The protein component of bacterial ribonuclease P poses a mixed chemical problem. Lysines and arginines crowd around its hydrophobic side chains and strand backbone, so a binder has to cover nonpolar surface while accommodating a great deal of positive charge. The binder here is a nanobody, numbered sequentially along its chain rather than by an antibody scheme. All structures and binding effects are computed, not measured, and may be mistaken.

Target sequence: MKLSKSSLWNHSLRGWAYFNPRKTRRKTIKLKSNVDFSFLKLETRIPKIGIVLTKKCGNAVVRNRIKRQVRASFLKNVNRLTAGARILRFHRNPEELLPEVLKSAWRQWDAK

Starting nanobody: QVQLQESGGGSVQAGGSLTLSCAASGYDDLLYIMGWFRQAPGKENEGVAAIRAGDGSTTYADSVKGRFTISRDNAKDTVYLRMNSLKPEDTAIYYCASGIIIIDGLPLYEYWGQGTQVTVSS

Co-folded model of the target and the binder:
Amino acid sequence: MKLSKSSLWNHSLRGWAYFNPRKTRRKTIKLKSNVDFSFLKLETRIPKIGIVLTKKCGNAVVRNRIKRQVRASFLKNVNRLTAGARILRFHRNPEELLPEVLKSAWRQWDAK
Amino acid sequence: QVQLQESGGGSVQAGGSLTLSCAASGYDDLLYIMGWFRQAPGKENEGVAAIRAGDGSTTYADSVKGRFTISRDNAKDTVYLRMNSLKPEDTAIYYCASGIIIIDGLPLYEYWGQGTQVTVSS
Repeated sequence: MKLSKSSLWNHSLRGWAYFNPRKTRRKTIKLKSNVDFSFLKLETRIPKIGIVLTKKCGNAVVRNRIKRQVRASFLKNVNRLTAGARILRFHRNPEELLPEVLKSAWRQWDAK
Repeated sequence: QVQLQESGGGSVQAGGSLTLSCAASGYDDLLYIMGWFRQAPGKENEGVAAIRAGDGSTTYADSVKGRFTISRDNAKDTVYLRMNSLKPEDTAIYYCASGIIIIDGLPLYEYWGQGTQVTVSS
């Protein structure tokens, strides 16, 4: 599968991943705890996950904890995931539901 | 939906200064990284400067280090690019962008402004 021109911009500069974001999302699935799981049109060579937190997720300590938990779970599963970019958007602190949300995200990684 | 609005562009002579502003509106997500990109005629977009919300760390393109300074007004979700010692080579459309950090360490700029023209004459 070949990268498009807009996808190549995400990998053209060290520390400067960018692309035109209009129409970048193919679809979004709602997960538990009001988490949006979005599929990007961006083609990648490996699985990539982005995290978007809202102010309602809590203070910086809480938000950083969420990011670390997502990263740890993603890395444990990354070898089973197909290439592509996905985004998790949190509208609140998922608290004890976070493991279930992440398991659902990885299970649905290839949803059409 | 986040909208970004640039302002402060214009024409200056070489050696001059300009300050660009980028204001975010329609915002219900935290903007984790904001940055400036530019596109000169006939060239591809290039990154200019970026600032991260968490620790305030900054990144600059080599071509602008020491001349440009990015800063953020945390209370207003506004980012500034102070451009000093401008050169004709800095002539471009400057775009504000914001977005998220991909877990493998690369930022992904999802939201873009419409651009503001900066013209530096000899």

## Variant 1: I101F

I101F, in CDR3, is predicted to impair binding. The original isoleucine only grazes the target's strand residues G50 and I51. The variant cannot be placed confidently on the target, so the contacts offer no explanation.

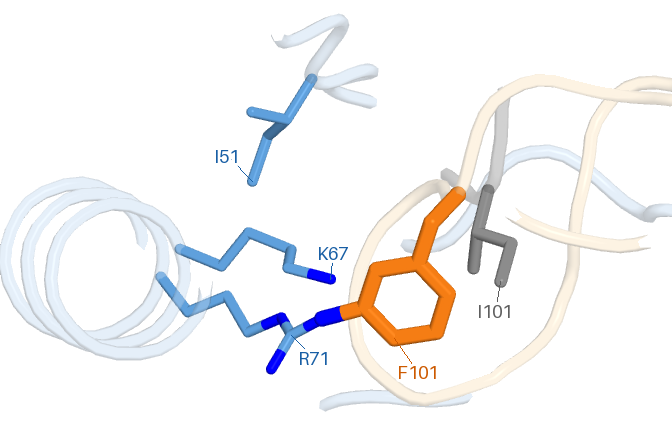
I101F near target I51, K67 and R71, with the old side chain gray, the new one orange and target residues blue. The close-ups each come from a single predicted structure, whose polar contacts are dashed; a bond that most other predictions lack is treated as absent in the text.

## Variant 2: P107L

The CDR3 replacement P107L gives a poorer predicted binder. The proline has no consistent target contact, yet leucine leaves the pose uncertain. Proline restricts the backbone, so it may help shape the loop.

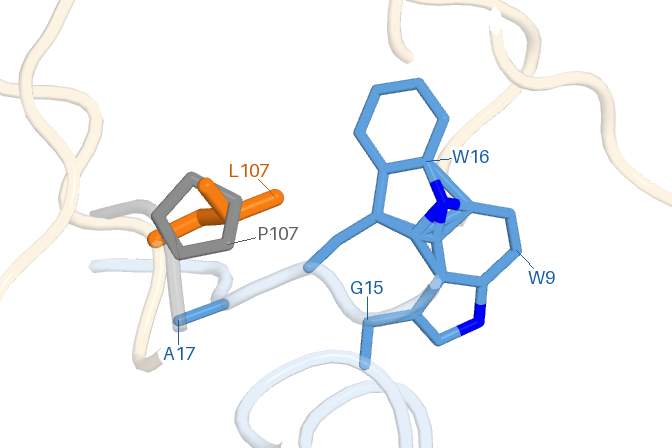
P107L near target W9, G15, W16 and A17.

## Variant 3: L30I

With L30I in CDR1, affinity is expected to fall. The leucine forms a backbone hydrogen bond with target L53 and lies against L53, T54, K55 and R63. Isoleucine only moves the side-chain branch, but no reliable complex emerges in this background to show what that disturbs.

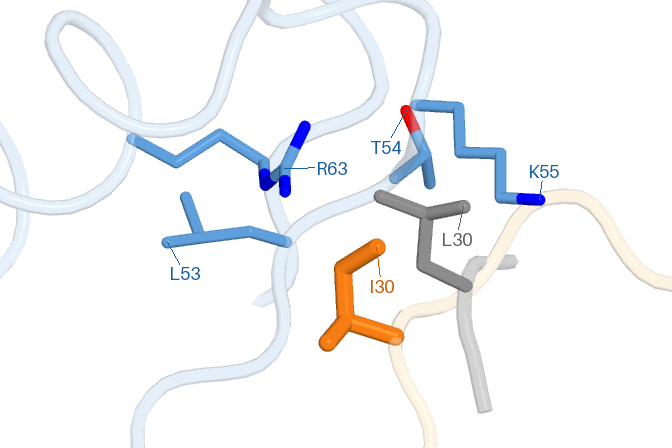
L30I beside target L53, T54, K55 and R63.

## Variant 4: E110S

E110S is predicted to bind more weakly. This CDR3 glutamate forms a salt bridge with R25 in a target loop. Serine is short and neutral, so losing that pairing is a plausible cause, although the variant's pose is uncertain.

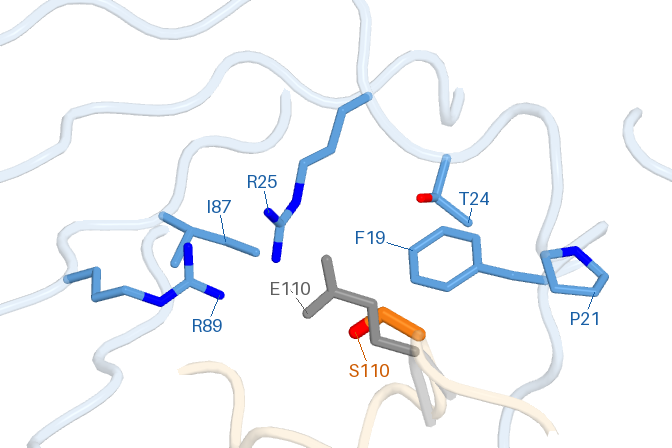
E110S with target F19, R25, I87 and R89.

## Variant 5: I102V/Y109F

The CDR3 pair I102V/Y109F is inferior by the score. I102 rests on target K48, while Y109 brushes W16 and F19. The replacements remove a methylene and a hydroxyl respectively, but no dependable pose results and neither can be blamed individually.

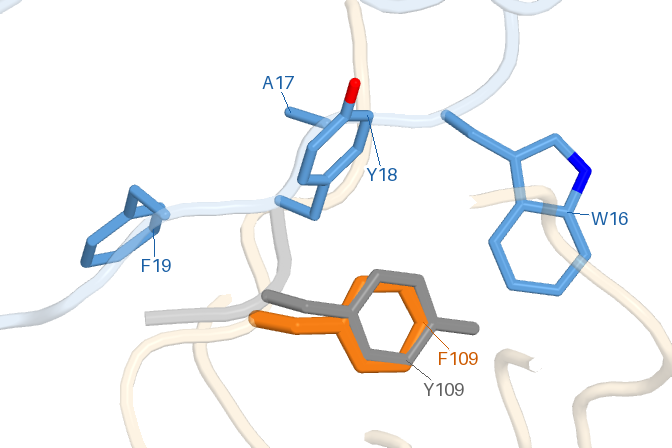
Y109F near target W16, A17, Y18 and F19.

## Variant 6: I100F

I100F is expected to reduce affinity. This CDR3 isoleucine sits against the target's strand residues V52 and I87. An aromatic ring may be too bulky there, though the new complex is too uncertain to confirm it.

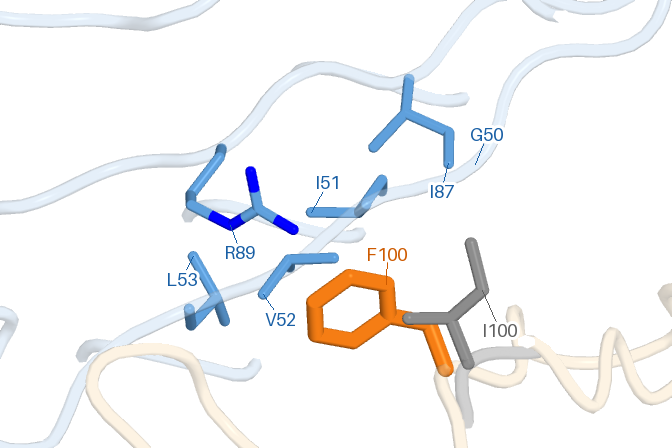
I100F laid onto the earlier design's pose, near target V52, I87 and R89.

## Variant 7: L108F

Predicted binding declines with L108F in CDR3. The leucine leans on F19 in a target helix. Phenylalanine could in principle stack on that ring, but no trustworthy arrangement is found, and the starting design remains the best so far.

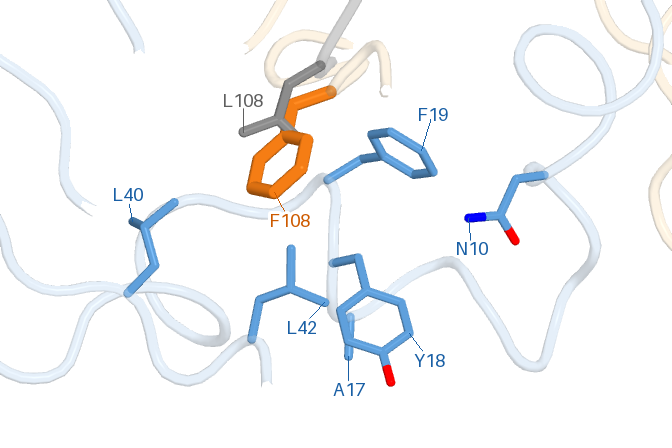
L108F near target Y18, F19, L40 and L42.

## Variant 8: D29E/Y32E

D29E/Y32E, both in CDR1, is predicted to improve binding and becomes the best design so far. E29 keeps the aspartate's contact with target V52 and its salt bridge to R89, though it stops packing against that arginine. Y32 lay against target L53 and K67, whereas E32 forms a salt bridge with K67.

The pose shifts. Binder D28 gains a backbone hydrogen bond with target K55 and binder E110 gains a salt bridge with R89, while binder I103 and W112 lose contact with V70 and F19 respectively. Better charge matching probably helps, but the two replacements share the credit.

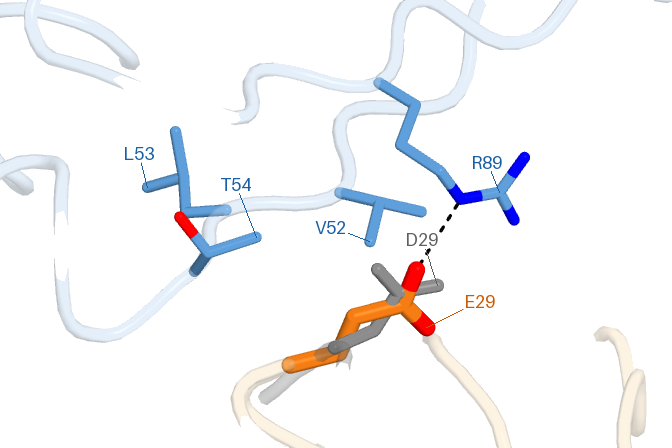
D29E beside target V52, L53, T54 and R89.

## Variant 9: I103R

I103R is a far poorer predicted binder. This CDR3 isoleucine hydrogen-bonds backbone to backbone with target I49 and nestles against I49, R71 and F74. The variant has no credible pose. Arginine would bring positive charge into a largely hydrophobic spot beside another arginine, which likely explains the large penalty.

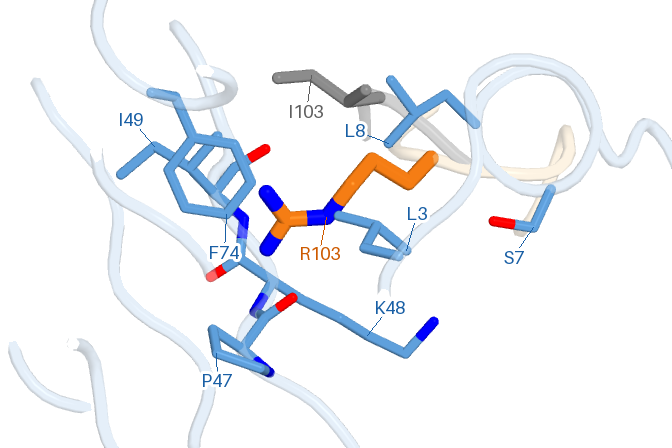
I103R laid onto the earlier design's pose, near target L8, K48, I49 and F74.

## Variant 10: L30I

L30I, now made alongside E29 and E32, is expected to enhance affinity and is carried forward. Isoleucine preserves the backbone hydrogen bond with target L53 and the contacts with T54 and R63. As the pose adjusts, it also packs against L53, which leucine no longer does in this background. The same replacement was unfavorable in the starting design, so its value appears to depend on how the neighboring residues position CDR1.

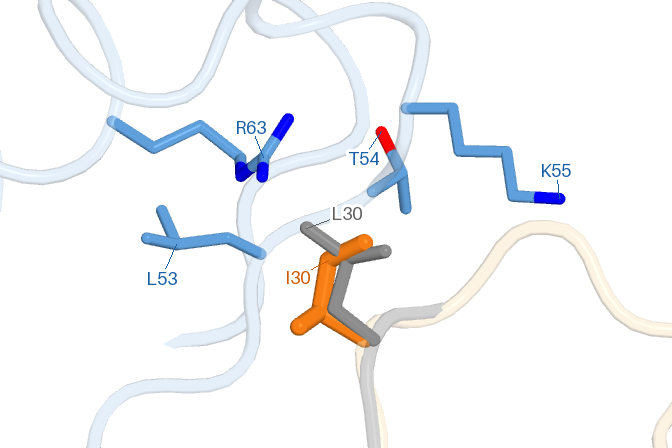
L30I with target L53, T54, K55 and R63.

## Variant 11: G105I

The CDR3 replacement G105I is predicted to impair binding. Glycine makes a backbone hydrogen bond with target R14. Isoleucine loses it and only skims target L8, although binder I30 reaches K55 in the shifted pose. A branched residue may restrict a backbone shape that glycine adopts easily.

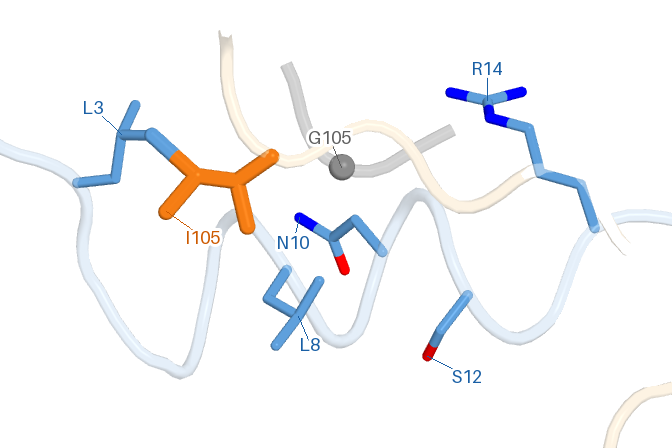
G105I near target L8, S12 and R14.

## Variant 12: E32Y/G105D

E32Y/G105D is predicted to bind much more weakly. In CDR1, the restored tyrosine gives up the salt bridge to target K67 for glancing contact with I51, L53 and K67. In CDR3, D105 trades the backbone bond to target R14 for a salt bridge with K48.

The binder moves, bringing I30 against target K55 and I100 against I87, and taking I102 off G50. The new salt bridge seems not to repay the losses, but the cost cannot be divided between the replacements.

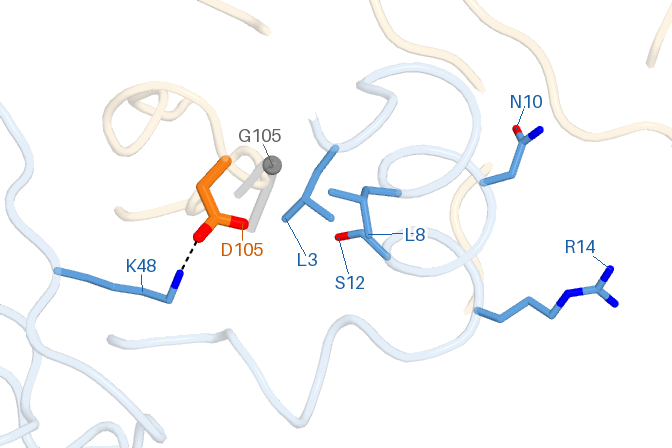
G105D near target L8, R14 and K48.

## Variant 13: R52P

R52P in CDR2 leaves predicted binding about unchanged and is not kept. The arginine lies against target H11 and hydrogen-bonds to it, including its backbone. Proline touches target W9 instead, and the shifted pose brings binder I30 to K55 and binder L106 to W16. The new packing may offset the lost hydrogen bonds.

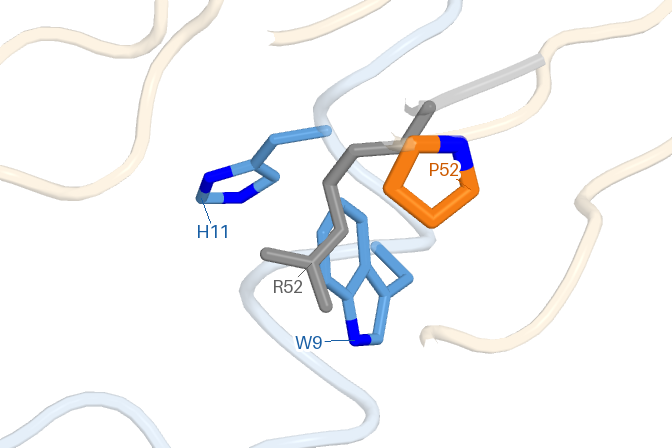
R52P beside target W9 and H11.

## Variant 14: D28Q

Expected affinity is essentially the same with D28Q in CDR1, so the aspartate stays. In a shifted pose, glutamine loses contact with target T54 but keeps the backbone hydrogen bond to K55. That bond needs no particular side chain, which may explain the tolerance.

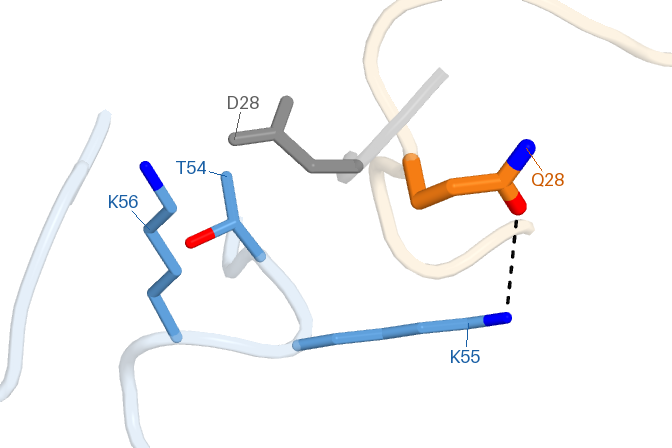
D28Q beside target T54, K55 and K56.

## Variant 15: I101V/E110K

The CDR3 pair I101V/E110K is inferior by the score. I101 grazes target L13, and valine makes no lasting contact. E110 forms salt bridges with target R25 and R89, whereas K110 rests on F19 and puts positive charge near both arginines. Binder E29 and I30 gain packing on R89 and K55 as the pose moves. Charge repulsion is the likelier cause of the decline, though it is not isolated.

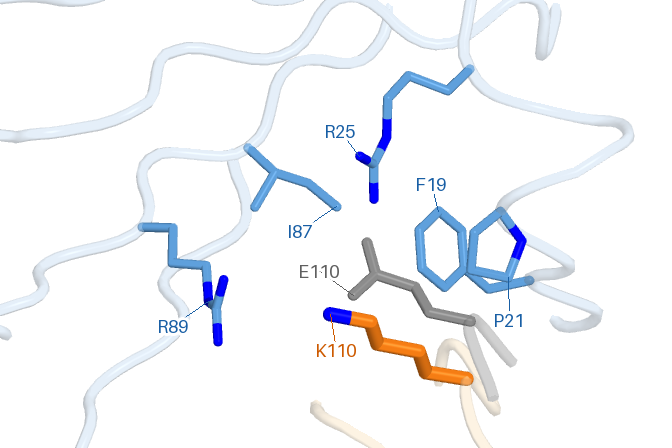
E110K with target F19, R25 and R89.

## Variant 16: L106G

L106G in CDR3 is predicted to bind more tightly and becomes the best design so far. The leucine has only marginal contact with target R14 and L42, and glycine just brushes W9. After the pose shifts, binder I30 packs on K55, while binder I102 leaves G50 and binder D104 loses its salt bridge with K48. These contacts do not clearly explain the gain. Glycine may let the loop settle more comfortably.

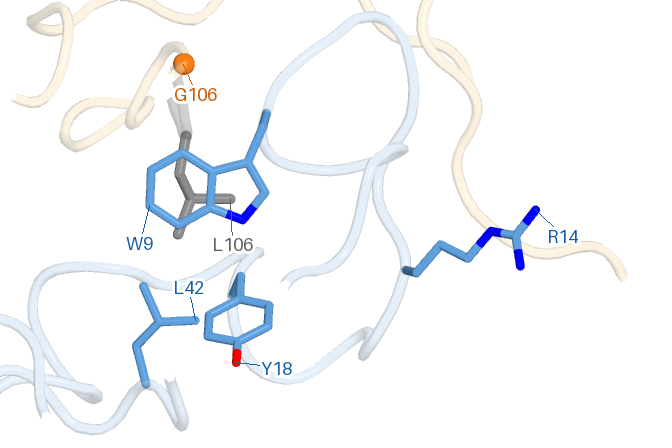
L106G near target W9, R14, Y18 and L42.

## Variant 17: I30W/I100Y

I30W/I100Y is expected to reduce affinity sharply. In CDR1, tryptophan keeps the backbone bond to target L53 and the packing on L53 and R63, but loses T54 and K55. In CDR3, tyrosine keeps target V52, loses G50 and hydrogen-bonds to R89.

Binder T59 also gains contact with target W9, while binder I103 comes off I51. The larger rings may disturb the fit along the target strand, though neither can be singled out.

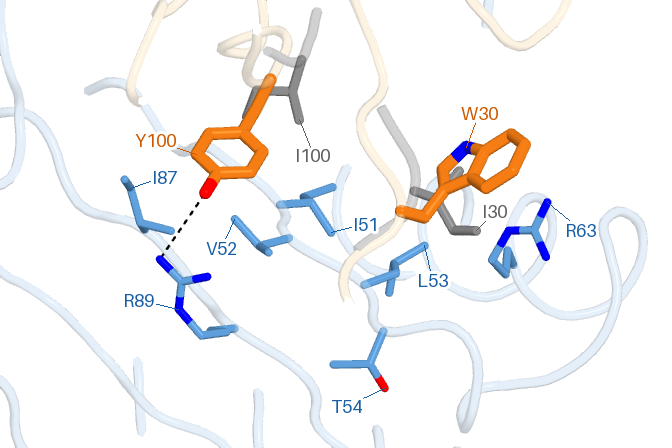
I30W/I100Y with target V52, L53, T54, R63 and R89.

## Variant 18: E110W

E110W in CDR3 yields a poorer predicted binder. Tryptophan exchanges the salt bridges with target R25 and R89 for hydrophobic contact with L40, V52 and I87. The shifted pose also brings binder T59 to W9 and binder P107 to L8. As with serine and lysine here, losing the negative charge appears costly, even with added packing.

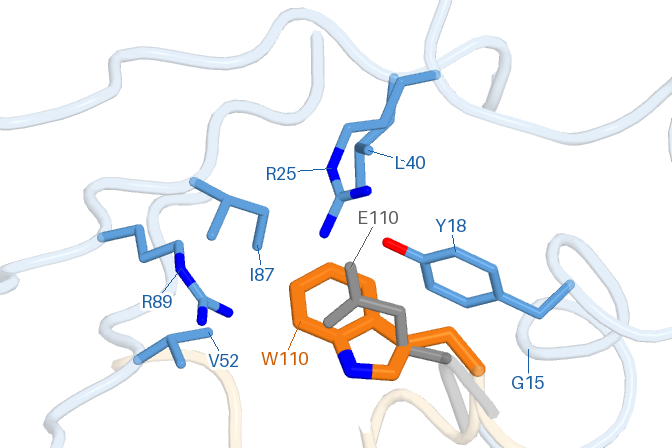
E110W with target R25, L40, V52, I87 and R89.

## What this target wants

The best design overall is variant 16, which carries D29E/L30I/Y32E/L106G. It is a far better predicted binder than the start, and its interface is modelled with confidence.

Final nanobody: QVQLQESGGGSVQAGGSLTLSCAASGYDEILEIMGWFRQAPGKENEGVAAIRAGDGSTTYADSVKGRFTISRDNAKDTVYLRMNSLKPEDTAIYYCASGIIIIDGGPLYEYWGQGTQVTVSS

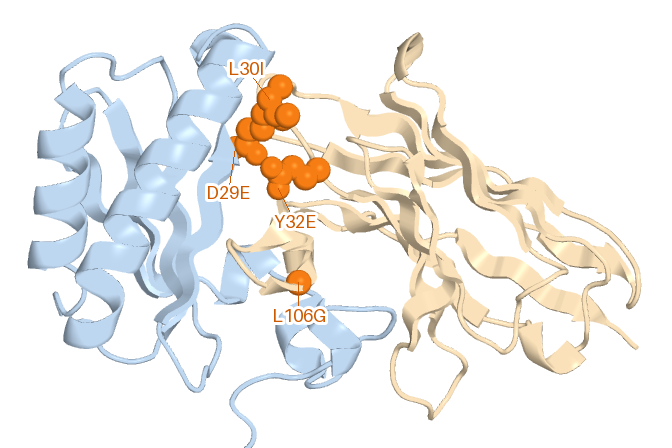
The final complex, with the target pale blue, the binder pale orange and the side chains that differ from the start as orange spheres.

The predictions favor a binder that grips the target strand from K48 to L53 with aliphatic side chains and backbone hydrogen bonds. Binder I30 bonds to L53 and I103 to I49, while I100 covers G50 and V52 and I102 covers K48 and I49. Nearby, binder L108 rests on I87 and framework W112 on F19 and P21.

Around this core, the predictions favor acids facing the target's basic residues. Binder E29 pairs with R89, E32 with K67, D104 with R71, and E110 with both R25 and R89. Glycine is preferred at binder positions 105 and 106, while the replacements tried at 28 and 52 make little difference.

The changes to avoid are removing the acid at binder position 110, placing positive charge at 103, replacing P107 with leucine, and introducing aromatic bulk at 100, 101 or 108, and possibly at 30. Several of these were tried only in the starting design, and L30I shows that a predicted preference can reverse once the neighboring residues change.